# A nanobody against a Helicobacter HP0268 domain

The target is an HP0268 domain-containing protein from Helicobacter, and the sequence shown may be one domain of it. The nanobody's site spans several β-strands, their neighbouring loops and part of a helix.

Target sequence: MENKEIKLAKESLKDSKSESISLAKMGEIVDKGGKNGAFFYLSKDNQEKDLKKLESFFKARKRNIMLRELRYNMDTKDYIYELHVL

Starting nanobody: EVQLVESGGGLVQPGGSLRLSCAASGFFIRFFSLSWVRQAPGKGLEWIGRITGNGEVHYNPSLKSLVTISRDNSKNTLYLQMNSLRAEDTATYYCARNSQVVHAEIPYSHDSAAYWGQGTTVTVSS

A model of the two together, with the target as the first chain:
Amino acid sequence: MENKEIKLAKESLKDSKSESISLAKMGEIVDKGGKNGAFFYLSKDNQEKDLKKLESFFKARKRNIMLRELRYNMDTKDYIYELHVL
Amino acid sequence: EVQLVESGGGLVQPGGSLRLSCAASGFFIRFFSLSWVRQAPGKGLEWIGRITGNGEVHYNPSLKSLVTISRDNSKNTLYLQMNSLRAEDTATYYCARNSQVVHAEIPYSHDSAAYWGQGTTVTVSS
């Protein structure tokens, strides 16, 4: 679970590649933020099962999470996830 | 190519108001956290606030009563409204885009900022 890679949102509109981050590294970043936690902008290409694992990971660490789809206008293909862990 | 261009700076009298703009290109502002940061002459960077992709705004507590951050996603533009300006608000004002990972801690200034604009200068003087 902690070694699971989560895809980050692409840096720019013209990029063809996205970076990934492990759940373990996300956990370290959230812990470093203390009670304020962190935000992550995640690619739409993450599988639902992997987002469920992410949710379980932070719940086990006693963190509140909020996962939202952010859509650009009416184009149903142009979206990303915003994850707030606090 | 990611670009941020600030505008709206200038000379304003004490007690006055000013609205700064930040035009973004190369990415959708809807998909990132964006910040306003300022630097007074001879001083370090001071974080003003951040708007998240979802539209939630977090302010430097010492500046919260003086500023309002907003955006227009359809124009891909970020705004900073400043009121009751004082001489100590004289500074170059920058907009900056954070990486995909943003620590929520305040008063974090620029450590997670990946891209910066050129800045726009505000002078508060009589």

Numbering runs sequentially along each chain and follows no antibody scheme. The binder's CDR1 lies against target Leu13, Leu70 and Tyr72, while CDR2 meets target Phe39, Tyr41 and Glu82. CDR3 pairs with the target backbone at Gly37, Phe39 and Tyr41, and also holds target Glu11.

All structures and outcomes here come from computed predictions rather than measurements. Each candidate is made from, and compared with, the baseline: the best design so far.

## The three binding loops

What is modeled first is F31A, and it appears to impair binding. Binder Phe31 rests against target Leu70, Arg71, Tyr72, Asp78, Tyr79 and Ile80. A methyl group probably cannot fill the space that the ring occupies, and the candidate has no reliable pose.

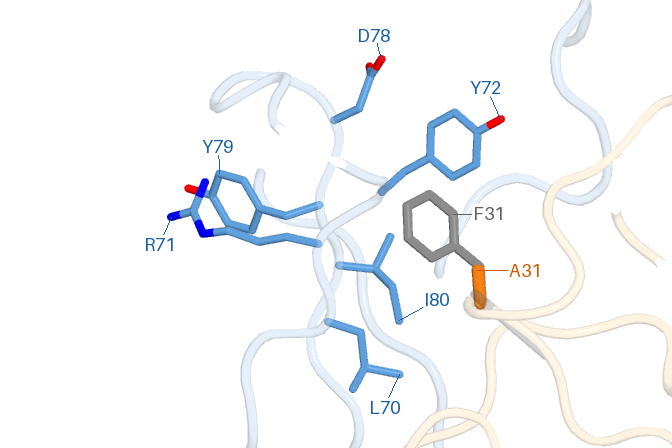
F31A is laid onto the baseline pose, with the old side chain gray, the new one orange and target residues, including Leu70, Tyr72 and Ile80, blue. Dashes in these pictures mark polar contacts in a single prediction; the text follows the consensus of the predictions, so the two can differ.

The binder is altered by F32D+T52Q, and its predicted grip is greatly loosened. In the baseline, binder Phe32 leans on target Glu11 and binder Thr52 on target Phe39. Aspartate may repel the glutamate, and glutamine may be too long, but neither effect is isolated and the candidate's placement is uncertain.

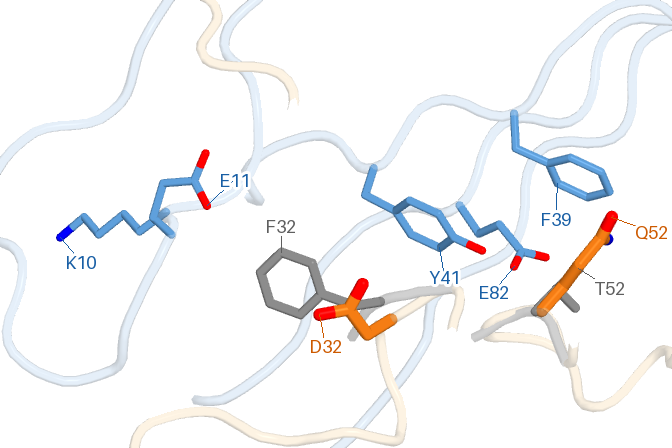
F32D+T52Q is overlaid on the baseline pose near target Glu11, Phe39 and Tyr41.

The G26V+Q100F candidate's modeled engagement likely fades sharply. Binder Gly26 makes a backbone hydrogen bond with target Leu13, and binder Gln100 hydrogen-bonds to target Ala9, Glu11 and Tyr41. Valine restricts the backbone, and phenylalanine lacks the polar amide. Either could explain why no dependable pose emerges.

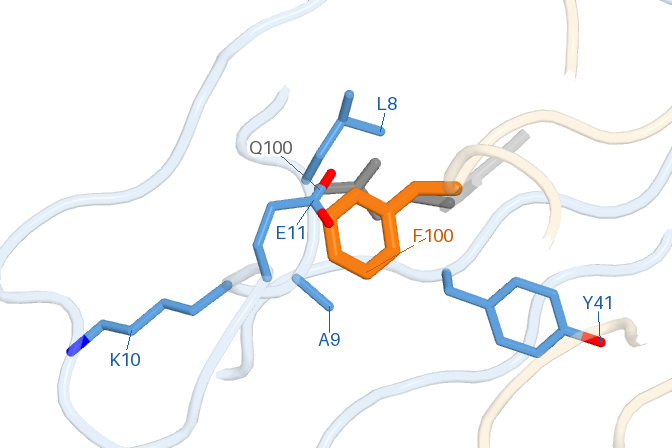
Q100F is shown beside target Leu8, Ala9, Glu11 and Tyr41.

Under F28R+V102A, interaction is predicted to be favoured, and this candidate becomes the baseline. Binder Arg28 keeps the old ring's contacts with target Leu13 and Tyr72 and adds a salt bridge to target Asp78. Binder Arg30 gains a hydrogen bond to the target's Arg71 backbone, while binder Ala102 preserves backbone pairing with target Phe39. The salt bridge is a plausible contributor, though the mutations are not separated.

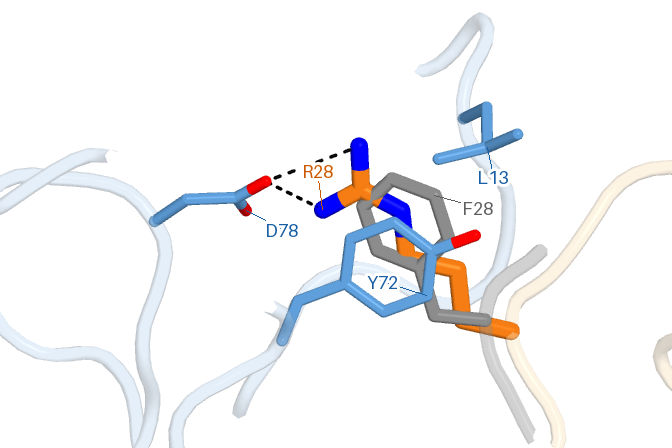
F28R is shown with target Leu13, Tyr72 and Asp78.

With G26V+A102W, the modeled complex seems more loosely bound. Binder Val26 retains the backbone bond to target Leu13. Binder Trp102 reaches target Leu8, Ile21, Ile29 and Phe40 but gives up pairing with Phe39. Nearby, binder Val101 now pairs with target Tyr41, and binder Arg97 loses its bond to the target's Glu11 backbone. The added hydrophobic contact may not repay this rearrangement of CDR3.

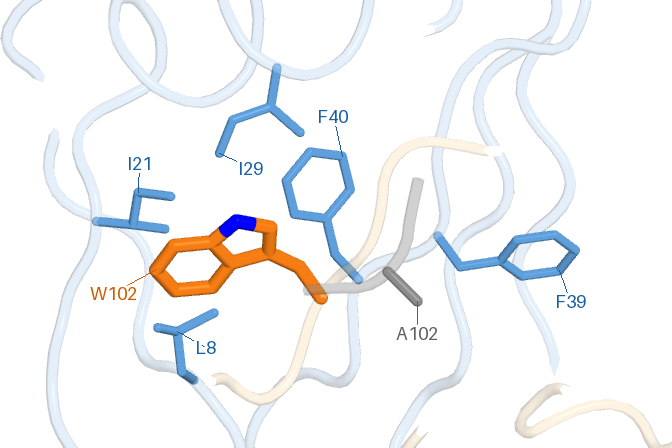
A102W is shown among target Leu8, Ile21, Ile29, Phe39 and Phe40.

The next candidate, G26A+T52N, appears to impair binding in the model. Binder Ala26 keeps its bond to target Leu13 and adds a backbone bond to Ser12. Binder Asn52 still touches target Phe39, but binder His58 no longer does, and binder Asn54 gains contacts with target Glu82. These mixed changes do not clearly explain the decline.

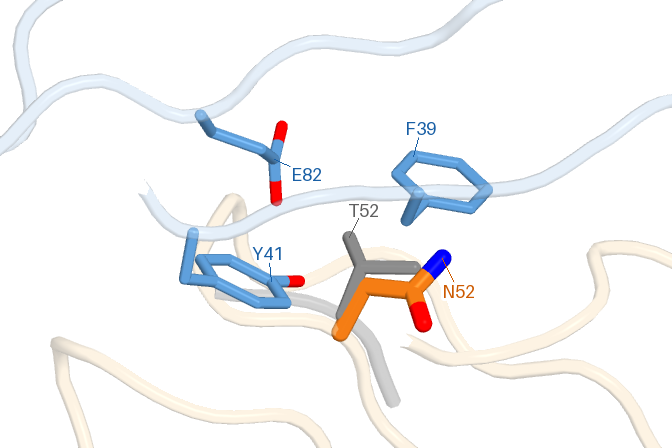
T52N is shown near target Phe39, Tyr41 and Glu82.

## Around the target's acidic residues

The binder is altered by R28T, and its computed grip is loosened. Binder Thr28 touches target Tyr72 but loses Leu13 and the Asp78 salt bridge. This single mutation suggests that arginine's reach, its charge or both are useful here.

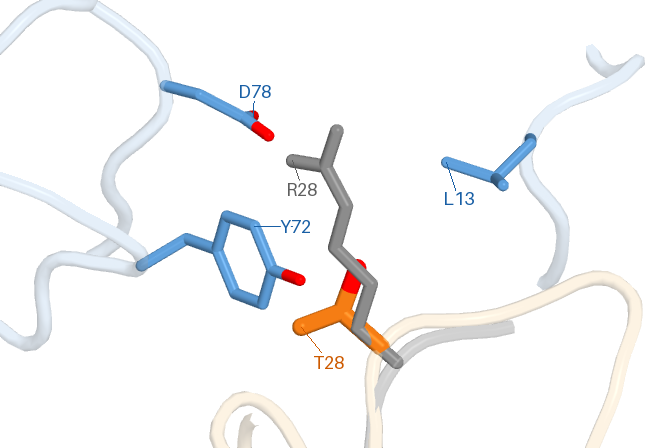
R28T is shown with target Leu13, Tyr72 and Asp78.

The G53Y+Q100I candidate's predicted engagement fades steeply. The backbone of binder Gly53 bonds to target Tyr41 and Glu82, a close approach that may leave no room for a ring. Isoleucine at binder position 100 cannot reproduce glutamine's side-chain hydrogen bonds. No trustworthy pose is available to distinguish these explanations.

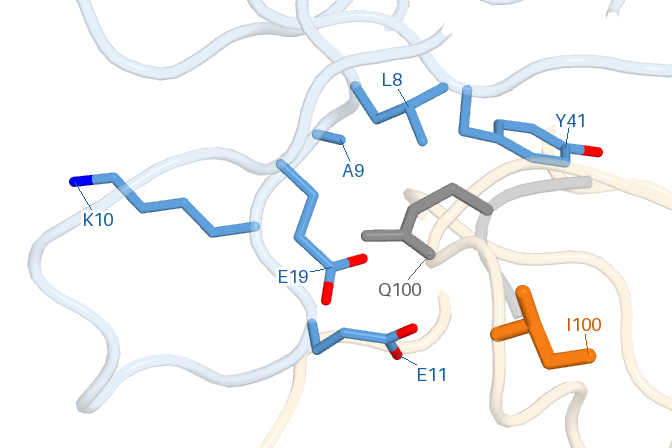
Q100I is laid onto the baseline pose beside target Leu8, Ala9, Glu11 and Tyr41.

Under R97G, interaction is expected to be strongly disfavoured. Binder Arg97 holds target Glu11 through a salt bridge and a hydrogen bond to its backbone. Glycine removes the side chain responsible for both, and the binder can no longer be placed with confidence, suggesting that this arginine is an anchor.

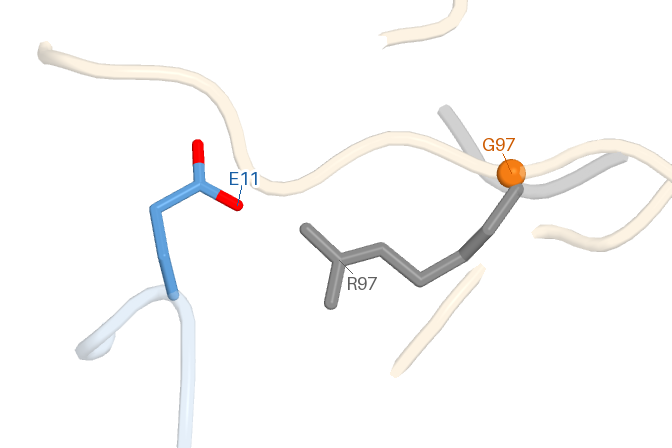
R97G is overlaid on the baseline pose next to target Glu11.

With F31Y+N54G, the modeled complex seems more tightly bound, and both mutations join the baseline. Binder Tyr31 keeps the aromatic packing and adds hydrogen bonds to the target's Asp78 side chain and the backbones of its Tyr72, Asp78 and Tyr79. Binder Gly54 sheds contacts with target Arg68 and Leu70 but retains the backbone bond to Glu82. The new hydroxyl may help, or glycine may ease the CDR2 turn.

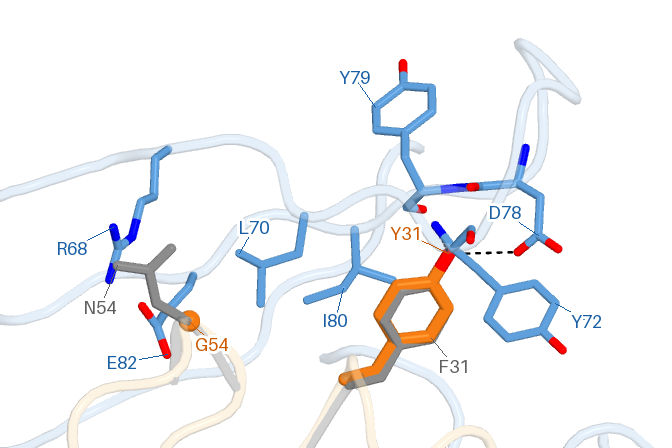
F31Y+N54G is shown with target Arg68, Tyr72, Asp78, Tyr79 and Glu82.

What is modeled next is F27V+G53L, and it appears to impair binding severely. Binder Phe27 only grazes target Glu11 and Leu13, though it could support CDR1's shape. Leucine at binder position 53 may crowd the backbone's approach to target Tyr41 and Glu82. The pose is unresolved, and neither mutation can be blamed alone.

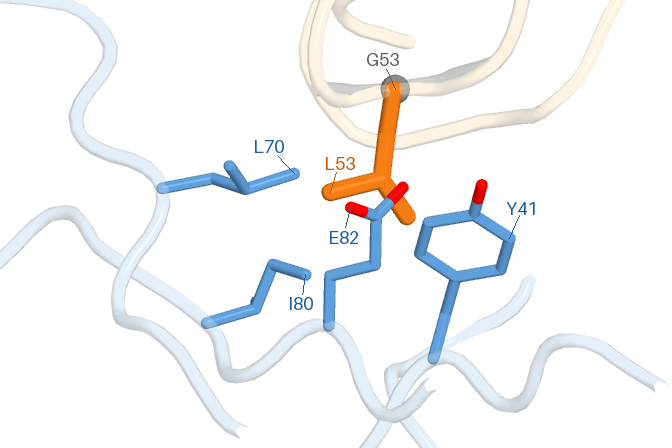
G53L is laid onto the baseline pose among target Tyr41, Leu70, Ile80 and Glu82.

## CDR3 and the strand edge

The binder is altered by S33W+A104G, and its predicted grip is much looser. In the baseline, binder Ser33 hydrogen-bonds to target Tyr41, while binder Ala104 touches target Asn36 and Phe39 and pairs with Gly37. Tryptophan may be too bulky, and glycine removes a methyl group while adding flexibility. No convincing pose results.

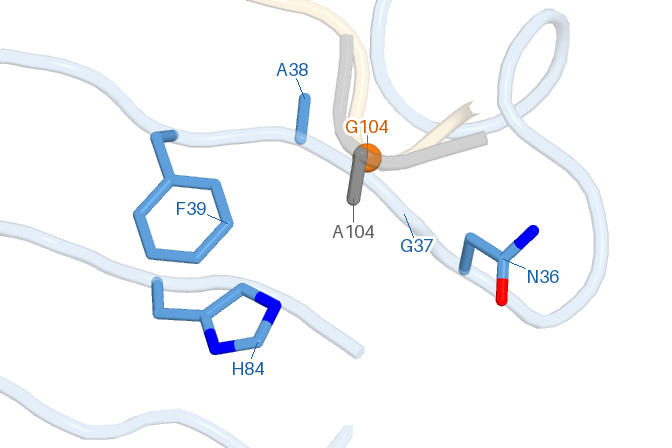
A104G is shown near target Asn36, Gly37 and Phe39.

The R97G+V101L candidate's computed engagement likely fades drastically, leaving its placement uncertain. Binder Val101 sits against target Ile29 and Phe40 in the baseline. Because removing binder Arg97, the partner of target Glu11, is already very damaging alone, this candidate says little about leucine.

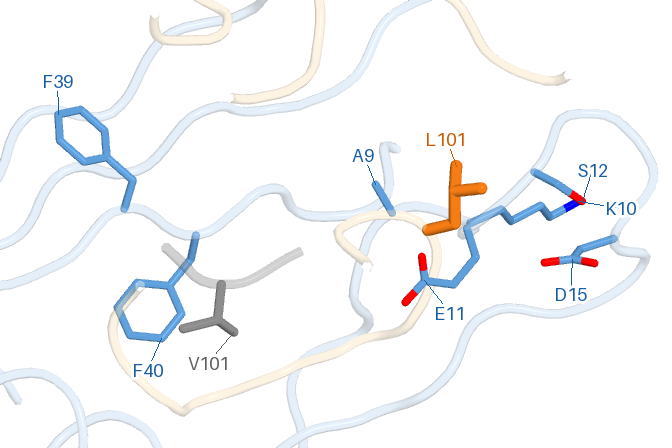
V101L is overlaid on the baseline pose with target Glu11, Phe39 and Phe40.

Under T52Y+Q100Y, interaction is predicted to be heavily disfavoured. Binder Tyr52 keeps contact with target Phe39, which binder His58 loses. Binder Tyr100 merely brushes target Leu8 and Glu11, without glutamine's bonds to Ala9 and Tyr41, and binder Ala104 unpairs from target Gly37. A ring at position 100 may unseat CDR3, although T52Y could contribute.

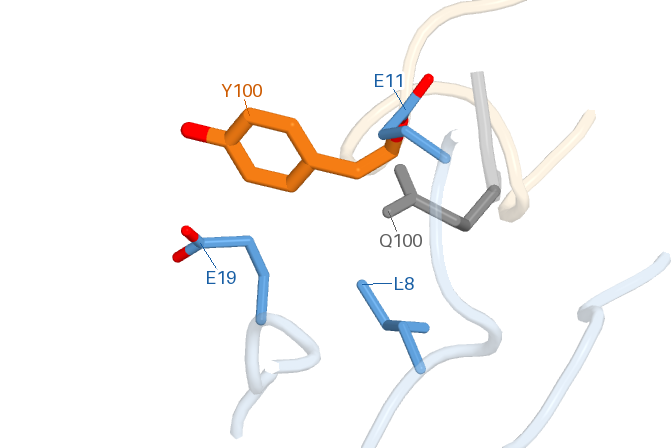
Q100Y is shown near target Leu8, Glu11 and Glu19, with the baseline binder laid onto the new pose.

With Y31F+Q100N, the modeled complex seems about as tightly bound, and the baseline stands. Binder Phe31 keeps most of the packing but loses tyrosine's hydrogen bonds. Binder Asn100 preserves the bonds to target Ala9 and Tyr41 and adds bonds to Glu11. Either both mutations are nearly neutral or their effects offset each other.

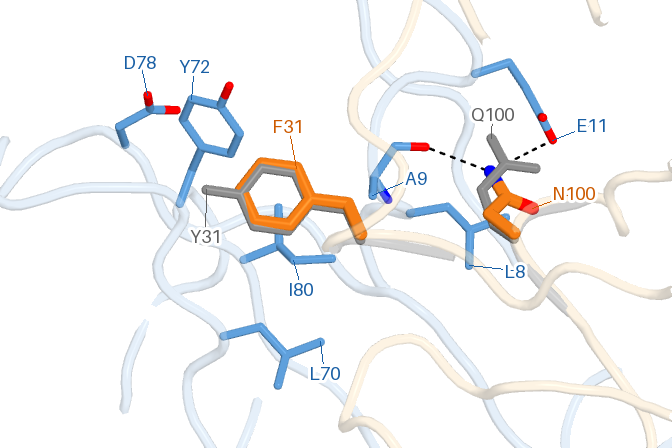
Y31F+Q100N is shown with target Ala9, Glu11, Tyr72 and Asp78.

## The helix and its adjoining loop

The mutation modeled here is H103Y, which appears to enhance binding and is carried forward. Binder His103 touches target Ile29 and Lys32, and tyrosine extends that contact to Gly33. Binder Ser33 also gains packing against target Tyr41. The larger ring probably covers the helix surface more fully.

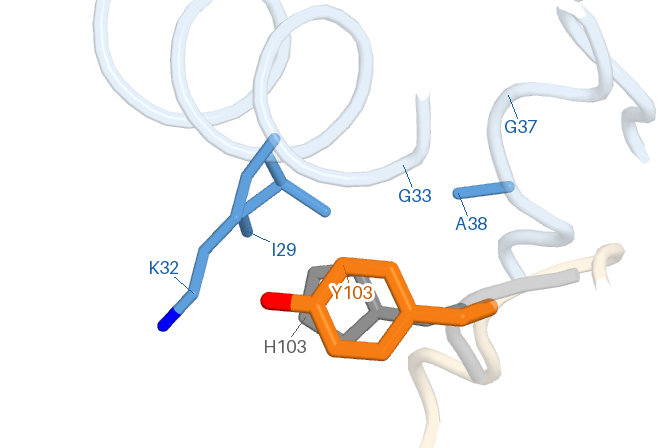
H103Y is shown beside target Ile29, Lys32 and Gly33.

The binder is altered by E105I+A114G, and its predicted grip is greatly loosened. Binder Glu105 only skims target Gly33 and Asn36, and isoleucine skims Asn36 alone. Binder position 114 has no stable target contact before or after. Direct contacts therefore explain little. However, binder Ala104 loses its bond to target Gly37 and binder Ser33 its packing against target Tyr41, suggesting a change in loop shape.

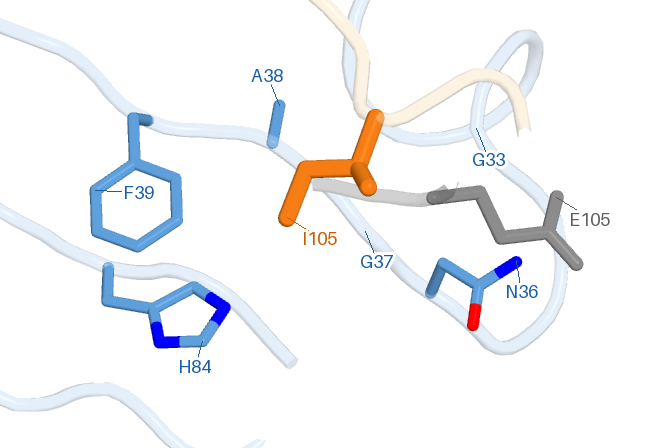
E105I is shown near target Gly33, Asn36 and Gly37.

## The whole interface

The best design carries F28R+F31Y+N54G+V102A+H103Y. It is predicted to bind far better than the starting nanobody, with moderate confidence in the modeled interface.

Final nanobody: EVQLVESGGGLVQPGGSLRLSCAASGFRIRYFSLSWVRQAPGKGLEWIGRITGGGEVHYNPSLKSLVTISRDNSKNTLYLQMNSLRAEDTATYYCARNSQVAYAEIPYSHDSAAYWGQGTTVTVSS

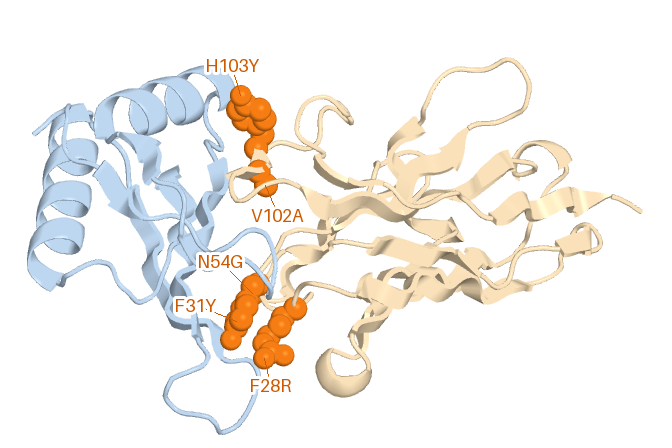
The final complex shows the target in pale blue and the binder in pale orange, with side chains that differ from the start as orange spheres.

The predictions favor positive partners for the target's acidic loop residues: binder Arg97 for target Glu11, and binder Arg28 for target Asp78. They favor an aromatic ring at binder position 31 against target Leu70, Tyr72 and Ile80, although the value of its hydroxyl is unsettled. Tyrosine at binder position 103 suits the helix.

Along the target strand, the favored designs preserve backbone pairing through binder positions 100, 102 and 104, with an amide side chain at 100 and small residues at the other two. They also keep binder Gly53 close to target Tyr41 and Glu82.

The clearest changes to avoid are stripping the side chain from binder position 31 or 97 and shortening Arg28 to threonine. Bulky replacements at binder positions 33, 53 and 102, aromatic or branched hydrophobic residues at 100, and an acid at 32 also accompany weaker predicted binding, as do the changes at 26, 52, 105 and 114. Those warnings are less certain because they rest on paired mutations.